The target was a transcriptional regulator of the XRE family from Actinomycetes, possibly just one domain of the protein. Its binding site was largely helical, combining small nonpolar and polar side chains with exposed charges.

Target sequence: MTPKNSQTMKPATAAKKLGIYLPAAPQEFQDSPVTREAYAELQANPPEWLAELRRNGPHPRPVVAQKLNVSISGLTRGGITEPLTTAEIAELLQSPPQWLVVERATHAAVRAETLRVKEEKRKKAATKEARENAAAKREAPKGTKRNS

The starting design, a 67-residue minibinder: SDDSDLSKEEKIEKIRELLEIIIMDIRFLERALENGDSDVSPEELEEMIRDLIILIKILIRLIKKLQ

Predicted structure:
């Protein structure tokens, strides 16, 4: 028996990568491991059921969070425990309740802090590399090729 | 605009808001981990923990700015 695990993914993993809510997909999709080639074909040539789920939902909570511009934690704090359709998301965006206003601001602060931390790490790494290069250059007896 | 323009009272209010959010997240995480069959997937739990860590970092920076 050929090992399936070397070249397949679980339906739940495939649904996550496709951005769809697995229980709303056709039963055949839910029941079968998805090969890398089958996944690529779904992405390149989406069948109508996939296009419909991507367009109208119901959307899985990570996609709902992305569309509302909130974190998963923000959805939970706001009481959104179920997938939502595109129409339901549009209603929330058109008339944002106070929890959504707060969670969008919190998410923006988290994103800004994440970017700040990444930039600090990049600057520290660049400084460390520059110090190491300068120390190595001072100890080199002569250079071979530098500025021509 | 940025945090350096905020009054001391505004910084304290942001700290209160962050503390309440952090406490809510900890309580949700405790129940989700204890239940094992929670509605929140393992991947969603990991993301919630990562966000919680960032919220704590923001809180620490705001506290340091009060001093």
């Amino acid at each position: 028996m050929t090992p399936k695990n070397s070249q397949t993914m679980k339906p739940a993993t495939a649904a996550k990568k496709l951005g769809i809510y697995l229980p709303a997909a056709p039963q055949e999709f839910q029941d079968s491991p998805v090969t890398r080639e089958a996944y690529a074909e779904l992405q390149a040539n989406p069948p109508e059921w996939l296009a419909e789920l991507r367009r109208n939902g119901p959307h899985p909570r990570p996609v709902v969070a992305q569309k509302l511009n909130v974190s998963i934690s923000g959805l939970t704090r706001g009481g959104i425990t179920e997938p939502l359709t595109t129409a339901e998301i549009a209603e929330l965006l058109q008339s944002p309740p106070q929890w959504l206003v707060v969670e969008r601001a919190t998410h923006a602060a988290v994103r800004a802090e994440t970017l700040r931390v990444k930039e600090e790490k990049r600057k520290k790494a660049a400084t460390k590399e520059a110090r190491e290069n300068a120390a190595a250059k001072r100890e080199a007896p002569k250079g071979t090729k530098r500025n021509s | 605009s940025d945090d350096s323009d905020l009054s001391k009272e505004e910084k304290i209010e942001k700290i209160r808001e962050l503390l309440e959010i952090i406490i809510m997240d900890i309580r949700f995480l405790e129940r989700a981990l204890e239940n094992g069959d929670s509605d929140v997937s393992p991947e969603e739990l990991e993301e919630m923990i990562r966000d919680l860590i960032i919220l704590i970092k923001i809180l620490i920076r705001l506290i340091k700015k009060l001093q």

The binder's first helix laid Ile21 and Met24 against the target's Arg77, paired Asp25 with that arginine in a salt bridge, and rested Phe28 on Thr76. In its second helix, Glu44 touched the target's Ile72 and formed a salt bridge with the target's Arg61, while Met48 met Ser73. Further along, the binder's Ile54, Leu55, Ile58 and its own Arg61 faced a target helix bearing Ala109, Val110, Glu113 and Arg116.

All structures and changes in binding described here came from computation, not from experiment. Each variant carried one mutation and was compared with the best design so far.

Isoleucine in place of the binder's Asp39 was predicted to be neutral. The aspartate, in a loop, had made no lasting contact with the target, and the isoleucine only grazed the target's Arg61 and Thr81. So light a touch apparently added little, and the starting design was retained.

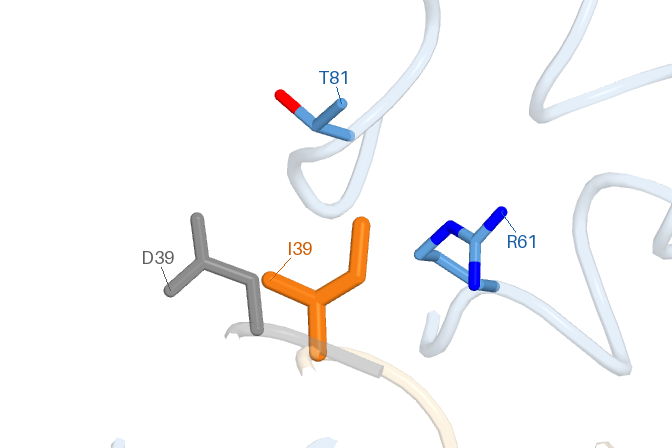
Isoleucine in place of Asp39 near the target's Arg61 and Thr81, with the old side chain gray, the new one orange and target residues blue. The close-ups each come from a single predicted structure, whose polar contacts are dashed; a bond that most other predictions lack is treated as absent in the text.

Alanine in place of the binder's Ile58 brought a large predicted loss. In the second helix, the isoleucine had packed against the target's Ala109, Val110 and Glu113, whereas alanine reached only Glu113. The binder also shifted, and its Ile21 and Met24 came away from the target's Arg77. The isoleucine's shape probably helped seat the whole binder.

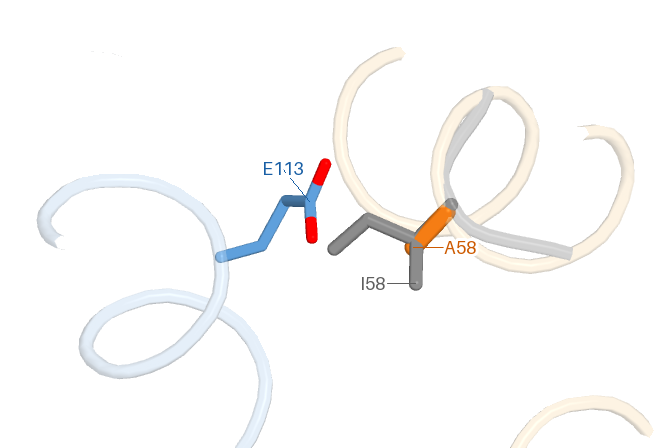
Alanine in place of Ile58 with the target's Glu113, the old binder overlaid on the new pose.

With phenylalanine in place of the binder's Ile54, the design was far less likely to bind, by the model. This second-helix isoleucine had lain against the target's Val110 and the stem of Glu113. The variant could not be placed reliably on the target, perhaps because a broad, rigid ring did not match a space suited to a compact branched side chain.

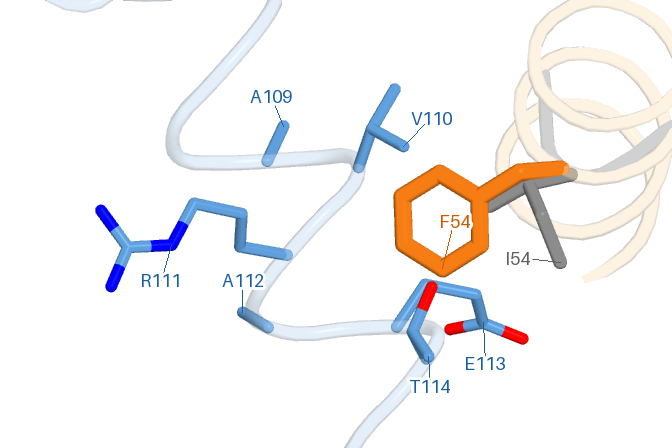
Phenylalanine in place of Ile54, overlaid on the earlier pose beside the target's Ala109 to Thr114.

Tyrosine in place of the binder's Ile54 was predicted to be strongly deleterious. Again no dependable binding arrangement emerged. Tyrosine adds a hydroxyl that can form hydrogen bonds, but this evidently could not make an aromatic ring a substitute for isoleucine against the target's Val110 and Glu113.

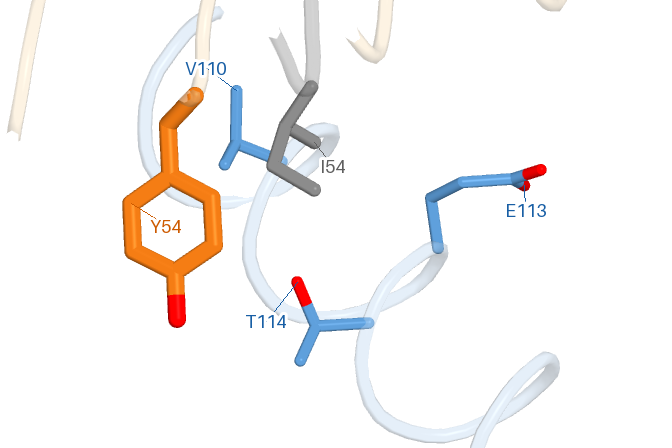
Tyrosine in place of Ile54, with the target's Val110, Glu113 and Thr114.

Leucine in place of the binder's Ile58 scored far below the best design so far in the prediction. It kept the contacts with the target's Ala109 and Glu113 but, like alanine, missed Val110. Leucine has the same volume as isoleucine and branches one carbon further from the backbone, which suggested that shape mattered here as well as hydrophobicity.

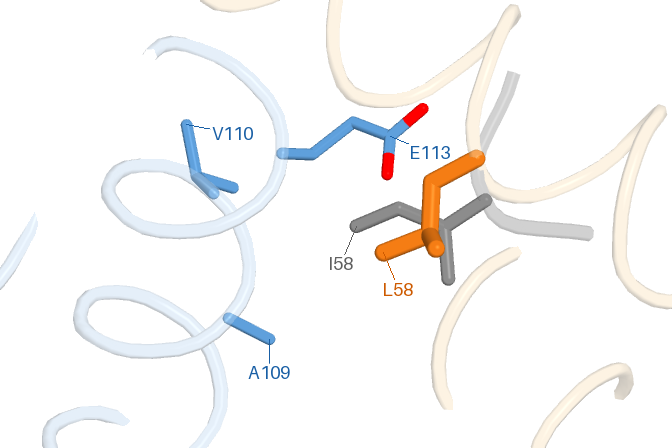
Leucine in place of Ile58, with the target's Ala109, Val110 and Glu113.

Proline in place of the binder's Arg61 caused a large predicted loss. The arginine had formed a salt bridge with the target's Glu113 and packed against Arg116, despite their like charges. With proline, the model found no convincing placement. Proline removes the charge and also disrupts a helix's backbone hydrogen bonding, so either effect could have been responsible.

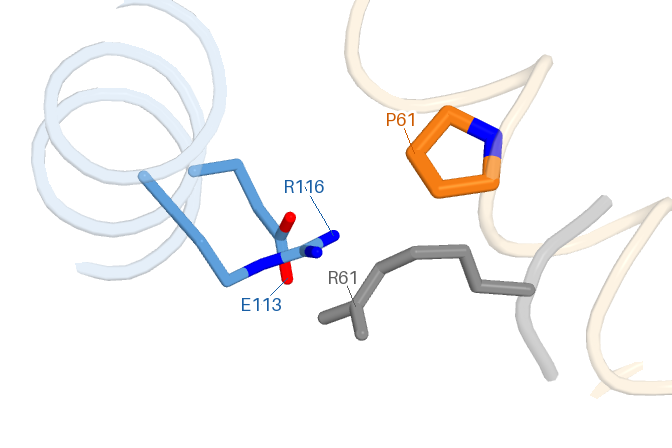
Proline in place of the binder's Arg61, with the target's Glu113 and Arg116.

Glycine in place of the binder's Glu47 made binding much less likely, by the model. The glutamate had only brushed the target's Ile72, yet the variant had no well-defined position on the target. That slight contact hardly explained the result. Glycine's flexibility tends to destabilize helices, and it may have loosened the binder's second helix.

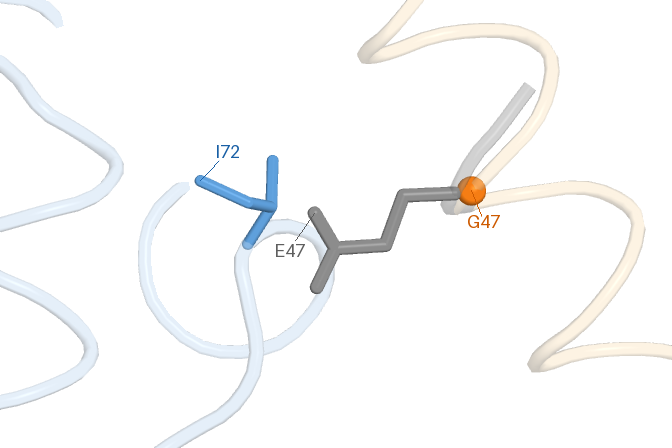
Glycine in place of Glu47, overlaid on the earlier pose near the target's Ile72.

Histidine in place of the binder's Val40 was predicted to be beneficial. The valine, in the loop between the helices, had had no consistent partner on the target. Histidine formed hydrogen bonds with the target's Arg61 and Thr76 and packed against that arginine. Its ring can both donate and accept hydrogen bonds, which plausibly suited this polar patch. This variant became the best design so far.

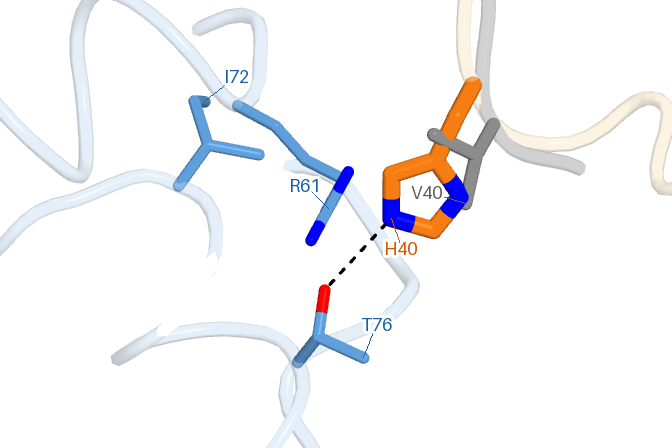
Histidine in place of Val40, with the target's Arg61, Ile72 and Thr76.

Isoleucine in place of the binder's Asp39, now tested alongside His40, gave a predicted gain. Where the aspartate had just skimmed the target's Arg61, the isoleucine packed against both that residue and Thr81, and the binder's His40 gained packing against Thr76. An arginine's stem and a threonine's methyl group both offer nonpolar surface. The same mutation had been neutral beside valine, so histidine may have positioned the loop to use that surface. The design with both mutations was carried forward.

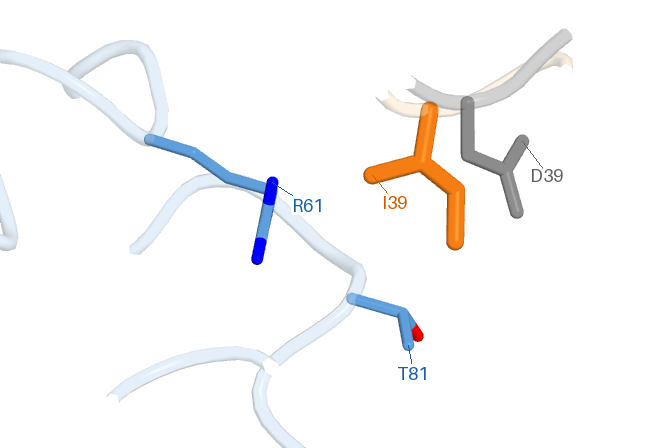
Isoleucine in place of Asp39, with the target's Arg61 and Thr81.

Glutamate in place of the binder's Asp51 was predicted to be highly deleterious. The aspartate, in the second helix, had made only glancing contact with the target's Ser71 and Val110, and the variant could not be positioned with any certainty. The charge was unchanged, so the extra methylene may have crowded the interface, though the contacts did not establish a cause.

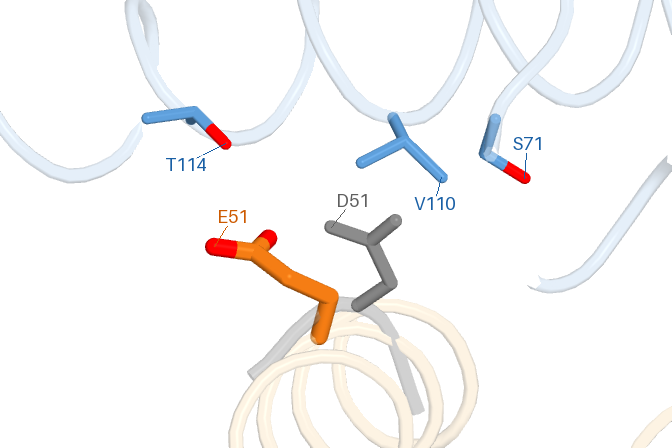
Glutamate in place of Asp51, overlaid on the earlier pose with the target's Ser71, Val110 and Thr114.

Arginine in place of the binder's Lys57 scored about level with the best design so far in the prediction. The lysine, in the second helix, had scarcely reached the target's Glu113 and Val117. Arginine packed against both and formed salt bridges with Glu113 and Glu120. Exposed ion pairs often gain little over contact with water, which may explain the lack of benefit. The lysine stayed.

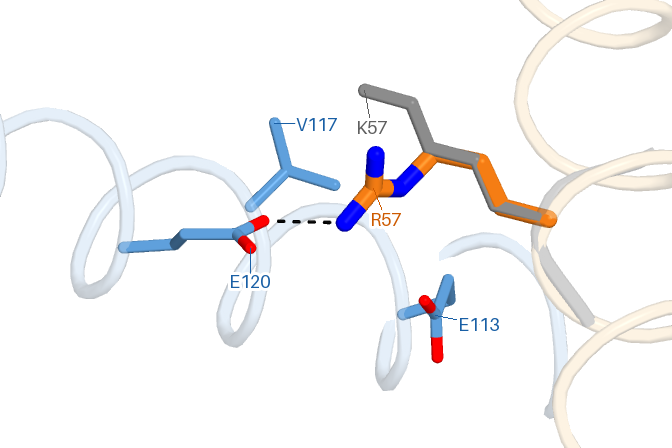
Arginine in place of Lys57, with the target's Glu113, Val117 and Glu120.

With histidine in place of the binder's Ile21, the predicted loss was large. This first-helix isoleucine had rested on the target's Arg77, and the variant yielded no trustworthy model of the complex. A flat, polar ring was probably a poor replacement for an aliphatic side chain lying along the arginine.

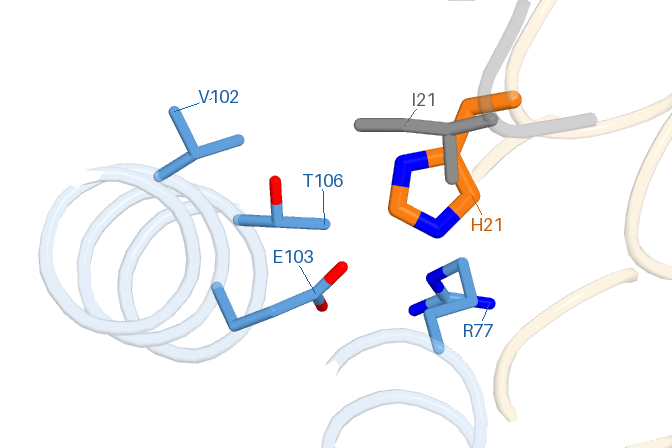
Histidine in place of Ile21, with the target's Arg77, Val102, Glu103 and Thr106.

Serine in place of the binder's Glu20 left the design far less likely to bind, by the model. Neither residue made persistent contact with the target from this first-helix position, yet the binder adopted a different pose. Direct contacts offered no explanation, although serine's weaker preference for helices or the loss of charge might have contributed.

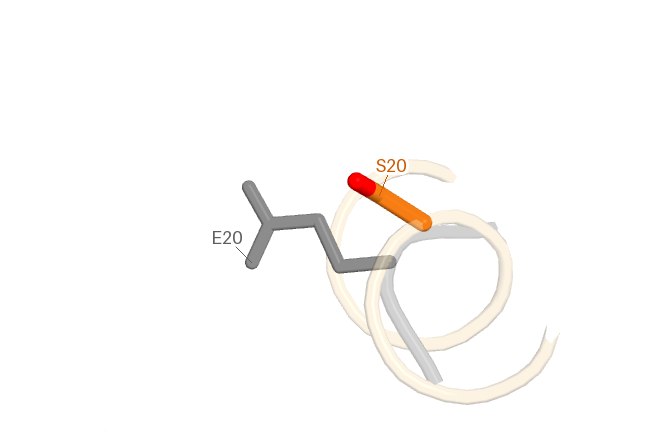
Serine in place of Glu20, with the old binder overlaid on the new pose and no target residue near enough to draw.

Alanine in place of the binder's Ile54 was predicted to be severely deleterious. A methyl group could hardly reproduce the isoleucine's packing against the target's Val110 and Glu113, and no reliable pose was found. Since both smaller and larger replacements had now fared badly, this position appeared to need a close match in size and shape.

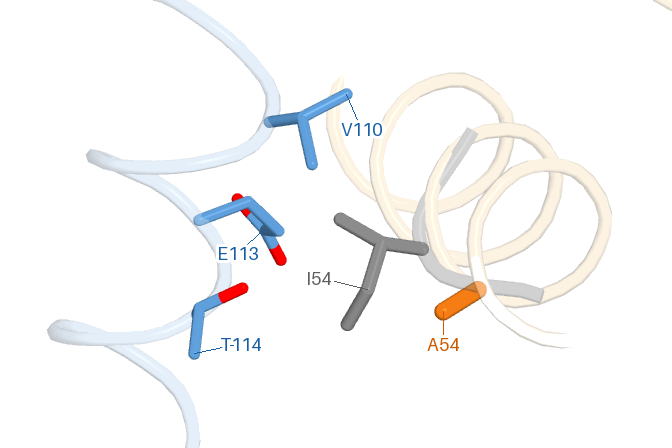
Alanine in place of Ile54, overlaid on the earlier pose with the target's Val110, Glu113 and Thr114.

Phenylalanine in place of the binder's Leu55 led to a large predicted loss. The ring preserved the leucine's contact with the target's Val110 and also reached Thr106, but earlier in the second helix the binder's Met48 lost its packing against the target's Ile72. A poorer fit at position 55 may have disturbed how the helix sat, outweighing the added contact.

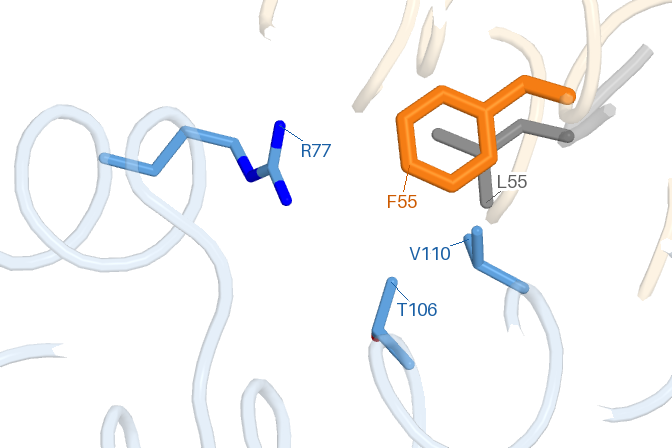
Phenylalanine in place of Leu55, with the target's Arg77, Thr106 and Val110.

Glutamine in place of the binder's Lys57 brought no appreciable predicted change. It lightly touched the target's Glu113 and no longer reached Val117. With lysine, arginine and glutamine all faring alike, this position seemed to contribute little, and the mutation was not kept.

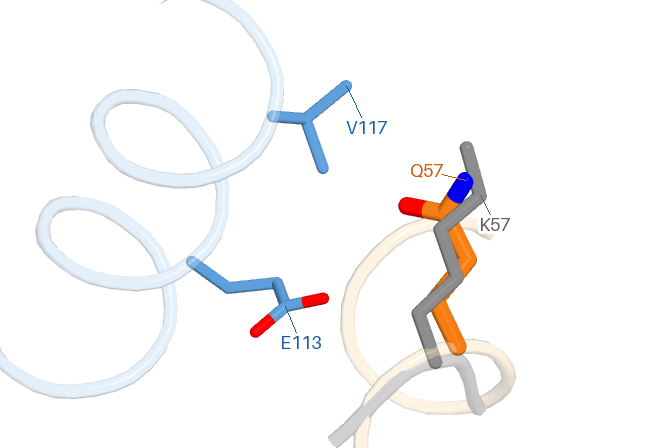
Glutamine in place of Lys57, with the target's Glu113 and Val117.

Glutamine in place of the binder's Leu55 scored far below the best design so far, by the model. It still packed against the target's Val110, and the binder's Glu44 even regained a salt bridge with the target's Arg61, so the contacts alone did not explain the loss. A polar amide is costly to bury against a valine. Together with the phenylalanine result, this suggested a need for both leucine's nonpolar character and its size.

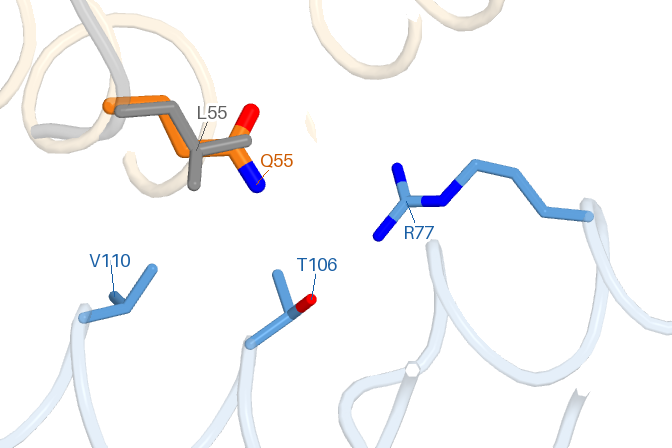
Glutamine in place of Leu55, with the target's Arg77, Thr106 and Val110.

Leucine in place of the binder's Glu44 was predicted to be strongly deleterious. The glutamate had packed against the target's Ile72, whereas leucine met Ser73 and Thr76 in a shifted pose. The binder's Ile21 and Met24 left the target's Arg77 for Thr106 and Val102 respectively, Phe28 moved against Arg77, and Ile39 lost the target's Arg61. The glutamate may have helped keep the helices aligned with the site.

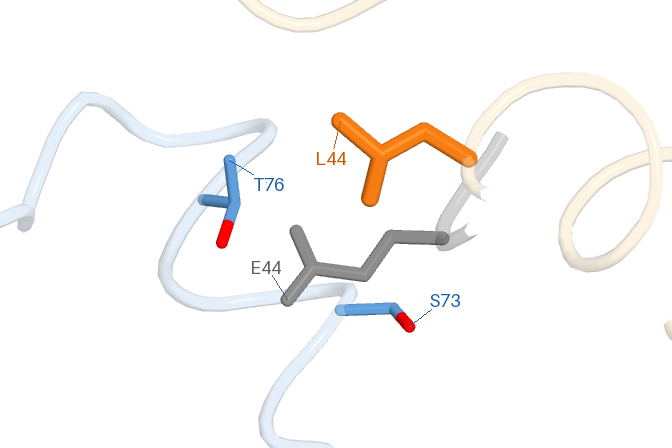
Leucine in place of Glu44 with the target's Ser73 and Thr76, the old binder overlaid on the new pose.

The best design overall carried isoleucine in place of Asp39 and histidine in place of Val40. By the model, it was far more likely to bind than the starting design, and its interface was predicted with confidence.

Final sequence: SDDSDLSKEEKIEKIRELLEIIIMDIRFLERALENGDSIHSPEELEEMIRDLIILIKILIRLIKKLQ

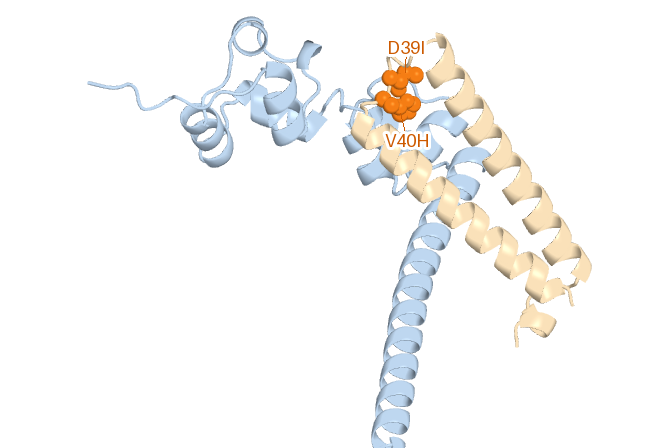
The whole final complex, with the target pale blue, the binder pale orange and the side chains that differ from the start as orange spheres.

The predictions favored a binder with closely fitted aliphatic side chains against the target helix bearing Ala109, Val110 and Glu113: isoleucine at 54 and 58, and leucine at 55. Beside them, the binder's Arg61 supplied a positive partner for the target's Glu113. On the first helix, isoleucine was preferred to histidine against the target's Arg77. The binder's Met24 and Asp25 also met that arginine, Phe28 covered Thr76, and Met48 lay on Ile72 and Ser73, though these binder positions were never varied.

The predicted gains came from the binder's loop. Position 40 favored histidine, which in the final model hydrogen-bonded to and packed against the target's Thr76. With it present, position 39 favored nonpolar isoleucine against the target's Arg61 and Thr81.

The predictions argued against rings at binder positions 21, 54 and 55, alanine at 54 or 58, a polar amide at 55, and even the conservative exchanges to leucine at 58 and glutamate at 51. They also favored keeping the binder's Glu20, Glu44 and Glu47, and leaving glycine and proline out of the helical positions where they were tried. Position 57 tolerated each long polar side chain tested, but added salt bridges there brought no predicted benefit.